# Fitting a helical minibinder to bacterial GlcG

This site on the bacterial protein GlcG mixes leucine- and proline-rich loops with lysines and glutamates. A binder has to cover the nonpolar surface without stranding nearby charges away from water. All structures and binding effects here are computed estimates that await experimental confirmation.

Target sequence: MTETRTVERPRLTLAGARAILAAAEAEASRNGWPVAIAVVDEGGHLYAFARLDDTQLGSIKVAIGKARSAVLFKRESRLWEEALKAGRLSPLAFPDLLPAEGGIPLLAGGQIVGGIGVSGVKPDEDARVARAGAEALA

Starting binder, 91 residues: GLSVEELRRAALRLVRDSLEAIRREFGDGVDEELRRLLETAEETVRKQSREGLEDFLIALYRAFKAAGRDLQADLAAALLVEAVEERRRRQ

Folding the sequences together gives this model.
């Protein structure tokens, strides 16, 4: 019996990334929230990006970092704050992790196909914008 | 040996060093996030028993080693040795 060397997986397309971005942008605009929104692929590489008017420039790298963190660690970045409260501080030592709320994995058929990250307003507001985008993929 | 208070200060020092590394990577844009993380970490560390702080340092050691951050891992290991020796003296 030959062992499988590769598998087939869903992959986020640019059209999908744009739809995700548009949904997140609509949520931010509806609330008047100036944010940077990043959509990354399954490798954590930037795929689509928008910066709403009046968003601070520091949010650009932060949004990308949150999106990448969600992909690399396969979970919402909010869960790291919960881990801290539970007494688990080791994630602060991880390279490539930005342990701050606002990053959410993008799922297709239960498989991660990318990540979305948002930065520019309060953590829960960043996460609401990211969630609106993530839900558009479903 | 190290007292519980010395362990708390050392653990918080490692936390602050980690947050500073994140700030260097991402710049001023993460300052609000890091301030919130620090407040949470300070509260968490202050509530810990000696045993909780020792478990925390073990977890940090493992994470630093896995991340290739050998200097920080060595510091965490040294603190663990001091904590264990002090606990044995108290028993």

Each candidate is made from, and compared with, the baseline: the best design so far.

## I to A at position 22

I22, in the binder's first helix, grazes target L92, L97, L98 and P99. With alanine there, the binder is predicted to bind worse, and the change is dropped. No reliable bound arrangement emerges. Isoleucine may fill space against this nonpolar loop or support the binder's fold.

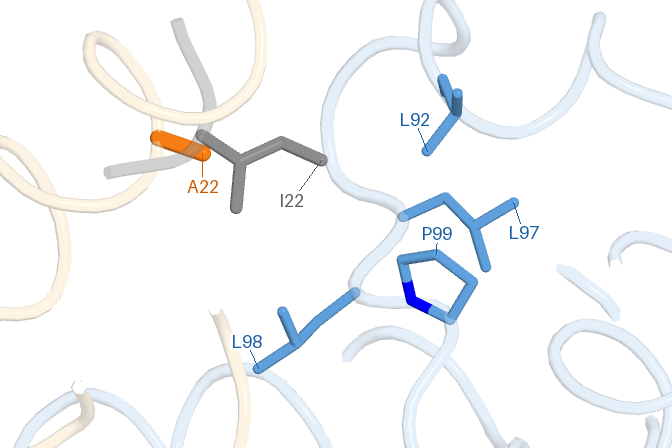
I to A at position 22 near target L92, L97, L98 and P99, with the old side chain gray, the new one orange and target residues blue. Each close-up shows one of several predicted models, with close polar atoms joined by dashes; the description keeps to bonds found in a majority of the models.

## F to A at position 26, G to F at position 29

Binder F26 rests against target G65 and L98, while G29, in helix 2, lightly touches target G58 and V62. With both changes introduced, predicted affinity falls, and neither is kept. The binder's placement becomes uncertain. Losing one ring or crowding in the other could be responsible.

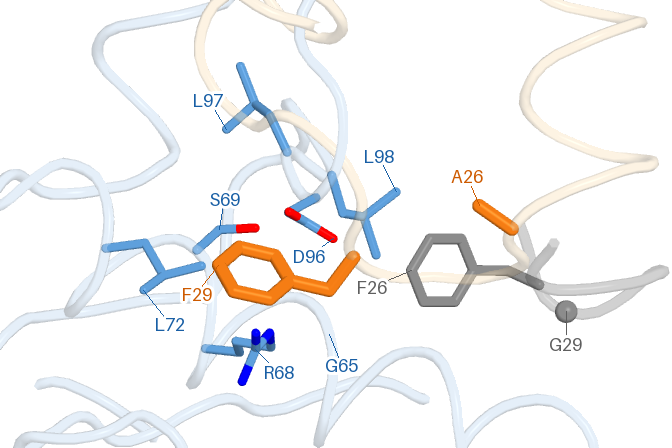
F to A at 26 and G to F at 29, overlaid on the baseline complex near target G65, D96, L97 and L98.

## F to A at position 56

F56, in binder helix 3, lies against target L89. The alanine candidate outperforms the baseline in predicted binding and replaces it. A56 still meets L89, binder V15 joins it there, and binder L37 reaches target E81. Removing the ring may let the helices settle around the leucine.

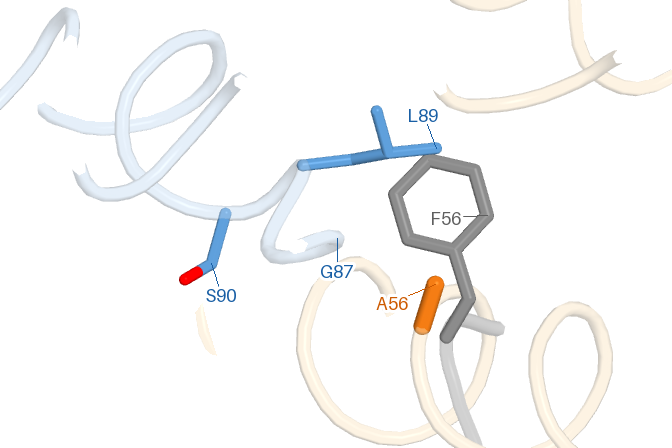
F to A at position 56 beside target G87, L89 and S90.

## L to T at position 75

L75, in binder helix 4, makes no persistent target contact. With threonine, expected affinity goes down sharply, so leucine stays. The complex cannot be modelled reliably, and contacts do not explain the loss. A polar, β-branched residue might destabilize the helical bundle.

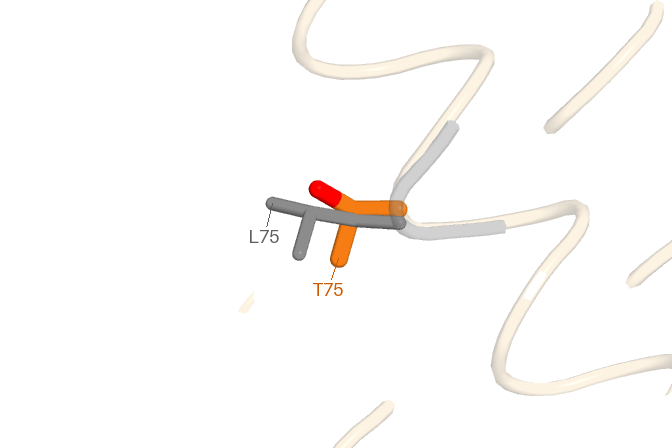
L to T at position 75, overlaid on the baseline complex, with no target residue close enough to draw.

## E to R at position 25

Binder E25, in helix 1, makes a backbone hydrogen bond to target K61 and sits near the like-charged target D96. The arginine candidate is predicted to associate far less readily and is discarded. It finds no dependable placement. Although arginine could complement D96, its length or its charge near K61 may cost more.

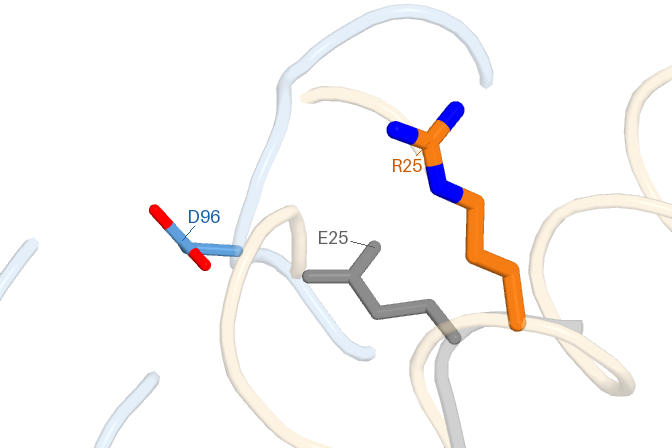
E to R at position 25, overlaid on the baseline complex near target D96.

## T to I at position 40

T40, in binder helix 2, leans on target L84 and K85. Isoleucine is a large improvement for predicted binding and enters the baseline. I40 keeps those partners and adds target E81, while binder L37 leaves E81 and binder E25 no longer sits close to target D96. A larger nonpolar group probably covers the leucine and the carbon stems of the charged residues better.

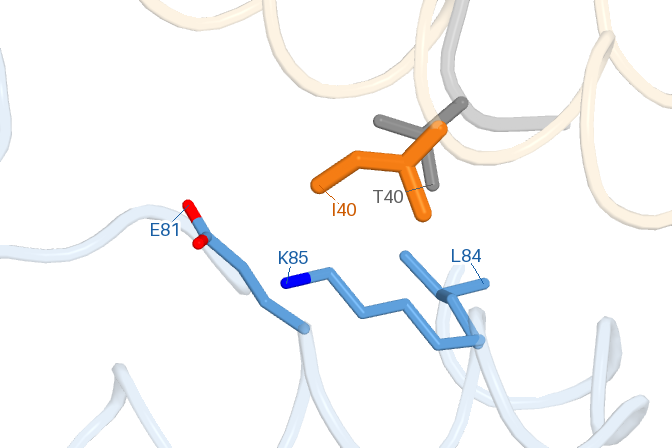
T to I at position 40 among target E81, L84 and K85.

## V to F at position 30

Binder V30, in helix 2, contacts target V62 and L98. The phenylalanine candidate is predicted to bind far worse, so valine remains. F30 has the same partners, but other contacts shift: binder L19 gains target L92, V15 loses target L89, and E25 loses its hydrogen bond to target K61. The ring seems too bulky to fit without displacing the binder.

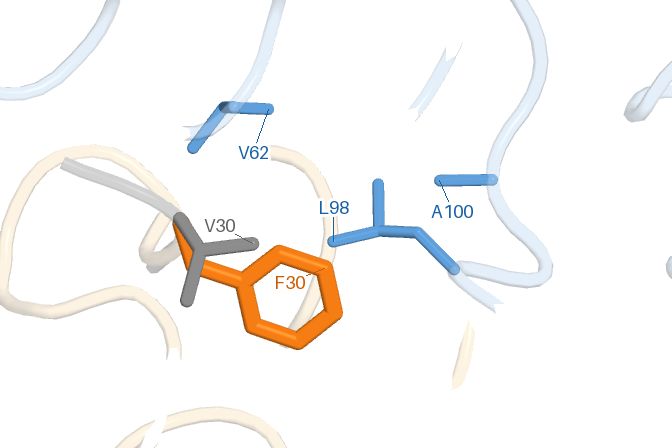
V to F at position 30 near target V62, L98 and A100.

## E to H at position 33, A to G at position 59

Binder E33, in helix 2, forms a salt bridge with target K66, hydrogen-bonds to S119 and touches A100, but lies near the target's negative D126. Binder A59, in helix 3, skims target S90. With both changes, predicted affinity rises, and the pair joins the baseline.

H33 hydrogen-bonds to K66, keeps A100 and adds target P123, while G59 still only skims S90. Elsewhere, binder L37 gains target L92 and binder V30 loses target L98. Histidine may preserve a polar partner for K66 without repelling D126, but neither change can be credited alone.

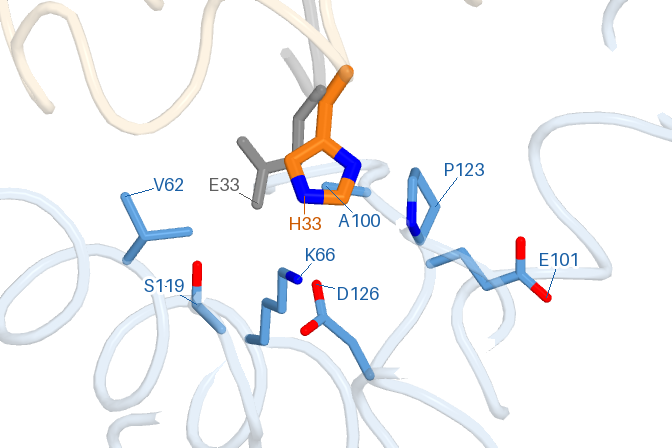
E to H at position 33 among target K66, A100, S119, P123 and D126.

## V to F at position 30, with H33 and G59 present

In this baseline, binder V30 rests on target V62. The phenylalanine candidate underperforms it by a wide predicted margin and is set aside. F30 trades V62 for target L98, while binder L37 and A63 lose target L92 and A93, respectively. Crowding again seems likely.

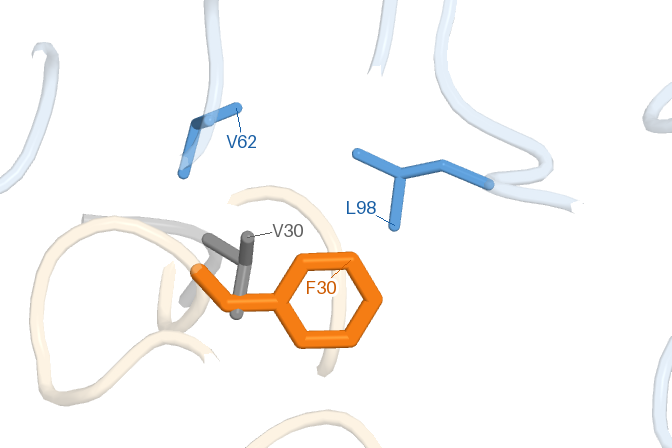
V to F at position 30 beside target V62 and L98.

## A to L at position 11

A11, in binder helix 1, has no lasting target contact. With leucine, expected affinity holds steady, and alanine is retained. L11 brushes target L89 while binder V15 loses it, so the effects may cancel.

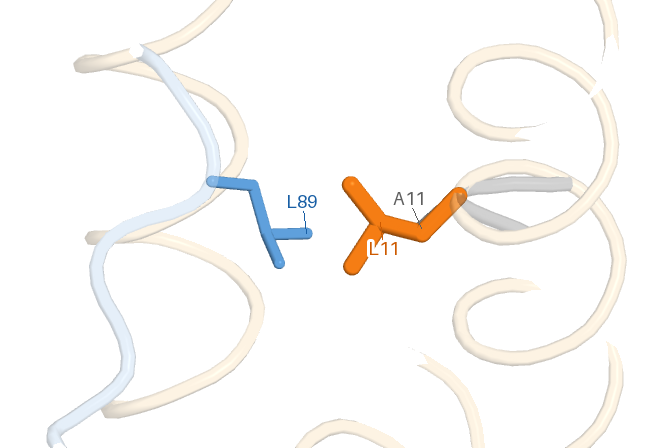
A to L at position 11 near target L89.

## R to K at position 36

Binder R36, in helix 2, lies against target E81 and forms a salt bridge with it. The lysine candidate is predicted to associate about as readily, leaving the baseline unchanged. K36 keeps that bridge and adds one to target E101, while binder V30 loses target V62. Either positive side chain appears to suit this acidic patch.

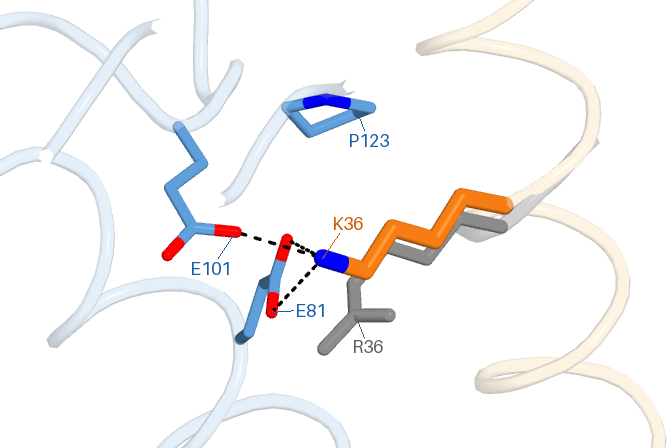
R to K at position 36 near target E81, E101 and P123.

## R to M at position 36

The baseline still pairs binder R36 with target E81. Methionine is a large setback for predicted binding and is rejected. No trustworthy complex results. Methionine is long and flexible but uncharged, so, given the lysine result, the positive charge probably matters.

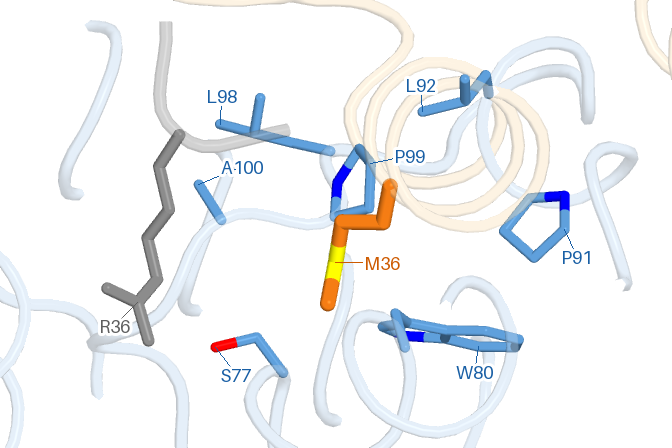
R to M at position 36, overlaid on the baseline complex, with target W80, L92, L98 and P99 among those drawn.

## E to Y at position 32

Binder E32, in helix 2, makes glancing contact with target V121, K122 and P123. The tyrosine candidate is predicted to bind about the same and is not adopted. Y32 settles against P123, a natural partner for a ring, but this contact may be too peripheral to matter.

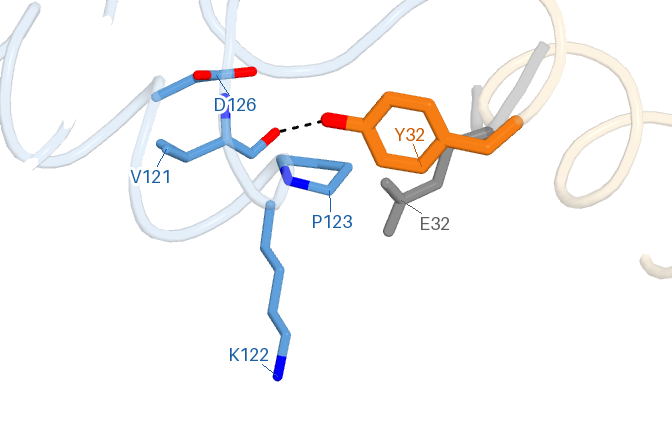
E to Y at position 32 near target V121, K122, P123 and D126.

## I to S at position 40, R to S at position 69

Binder I40 covers target E81, L84 and K85, while R69, in a binder loop, has no regular target partner. With both serines, predicted affinity falls steeply, and both are dropped. S40 hydrogen-bonds to E81 and touches K85 but loses L84, and S69 stays off the target. Lost nonpolar coverage would fit the earlier threonine comparison, though position 69 may contribute.

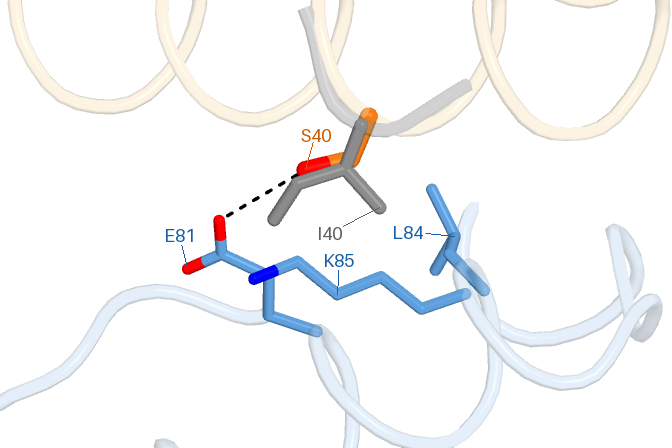
I to S at position 40 among target E81, L84 and K85.

## G to S at position 29

Binder G29 sits at the fringe of target G58 and V62. The serine candidate performs like the baseline in predicted binding, so glycine stays. S29 makes firmer contact with G58, suggesting room for a small side chain but little to gain.

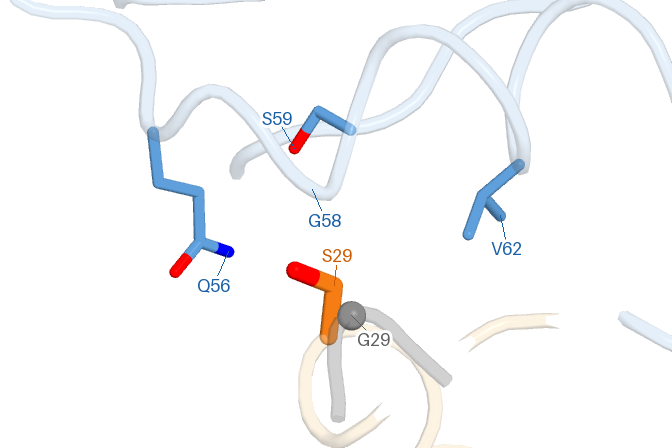
G to S at position 29 near target G58, S59 and V62.

## V to T at position 30

Binder V30 sits against target V62. With threonine, expected affinity goes down, and valine is kept. T30 only grazes V62 and target L98, while binder F26 gains target L97 and loses K61. Threonine has valine's shape with a hydroxyl replacing a methyl. Together with phenylalanine, it suggests that this spot needs a residue both compact and nonpolar.

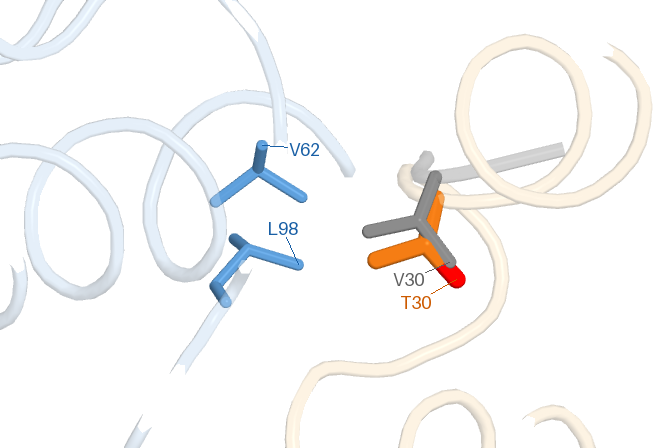
V to T at position 30 beside target V62 and L98.

## H to F at position 33

Binder H33 hydrogen-bonds to target K66 and contacts A100 and P123. The phenylalanine candidate is predicted to associate far less readily and is not carried forward. F33 lies against target L98, P99 and A100, away from K66, and binder R36 ends up near the like-charged target K85. Glutamate and histidine both give K66 a polar partner, which phenylalanine's side chain cannot.

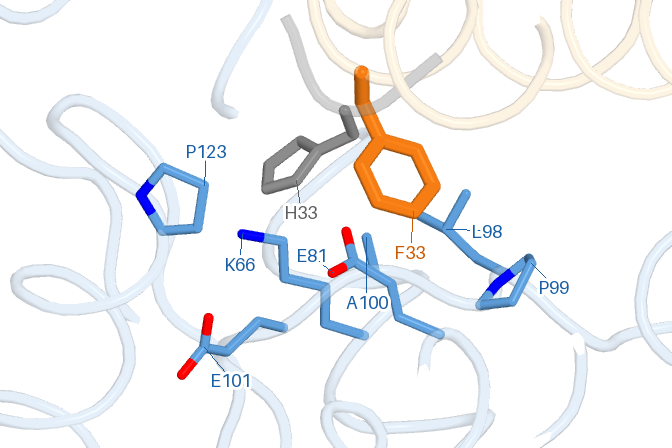
H to F at position 33 near target K66, L98, P99, A100 and P123.

## What this target wants from a binder

The best design carries F to A at 56, T to I at 40, E to H at 33 and A to G at 59. Its complex is modelled with confidence, and its predicted binding is far better than the starting design's.

Final binder: GLSVEELRRAALRLVRDSLEAIRREFGDGVDEHLRRLLEIAEETVRKQSREGLEDALIGLYRAFKAAGRDLQADLAAALLVEAVEERRRRQ

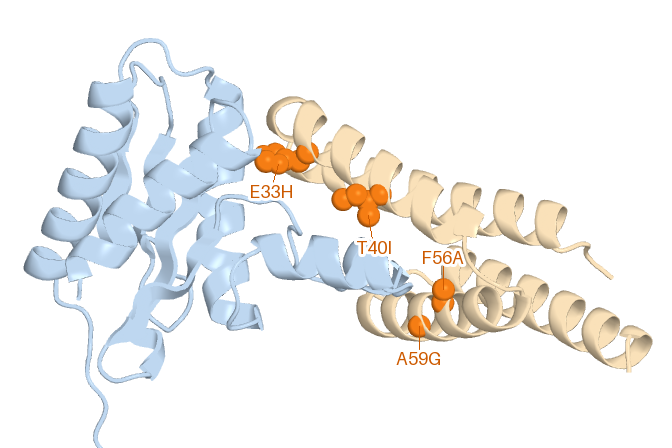
The whole final complex, with the target pale blue, the binder pale orange and side chains that differ from the start as orange spheres.

Along binder helix 2, the predictions favor compact, nonpolar valine at 30 against target V62, a hydrogen-bonding residue at 33 for target K66, a positive charge at 36 for target E81, and isoleucine at 40 over target L84. Binder T44, never varied, hydrogen-bonds to the L84 backbone.

On either side, binder F26 covers the target around G65 and L98, V15 and L60 meet target L89, and A63, F64 and A67 line the target's A93 to P95 stretch. Position 56 is better served by alanine than by phenylalanine. Changes at 11, 32 and, with serine, 29 add contact without predicted benefit.

The predictions argue against bulk or a hydroxyl at 30, purely nonpolar residues at 33 and 36, and arginine at 25. They also favor keeping binder I22 and L75, even though these make little or no contact with the target.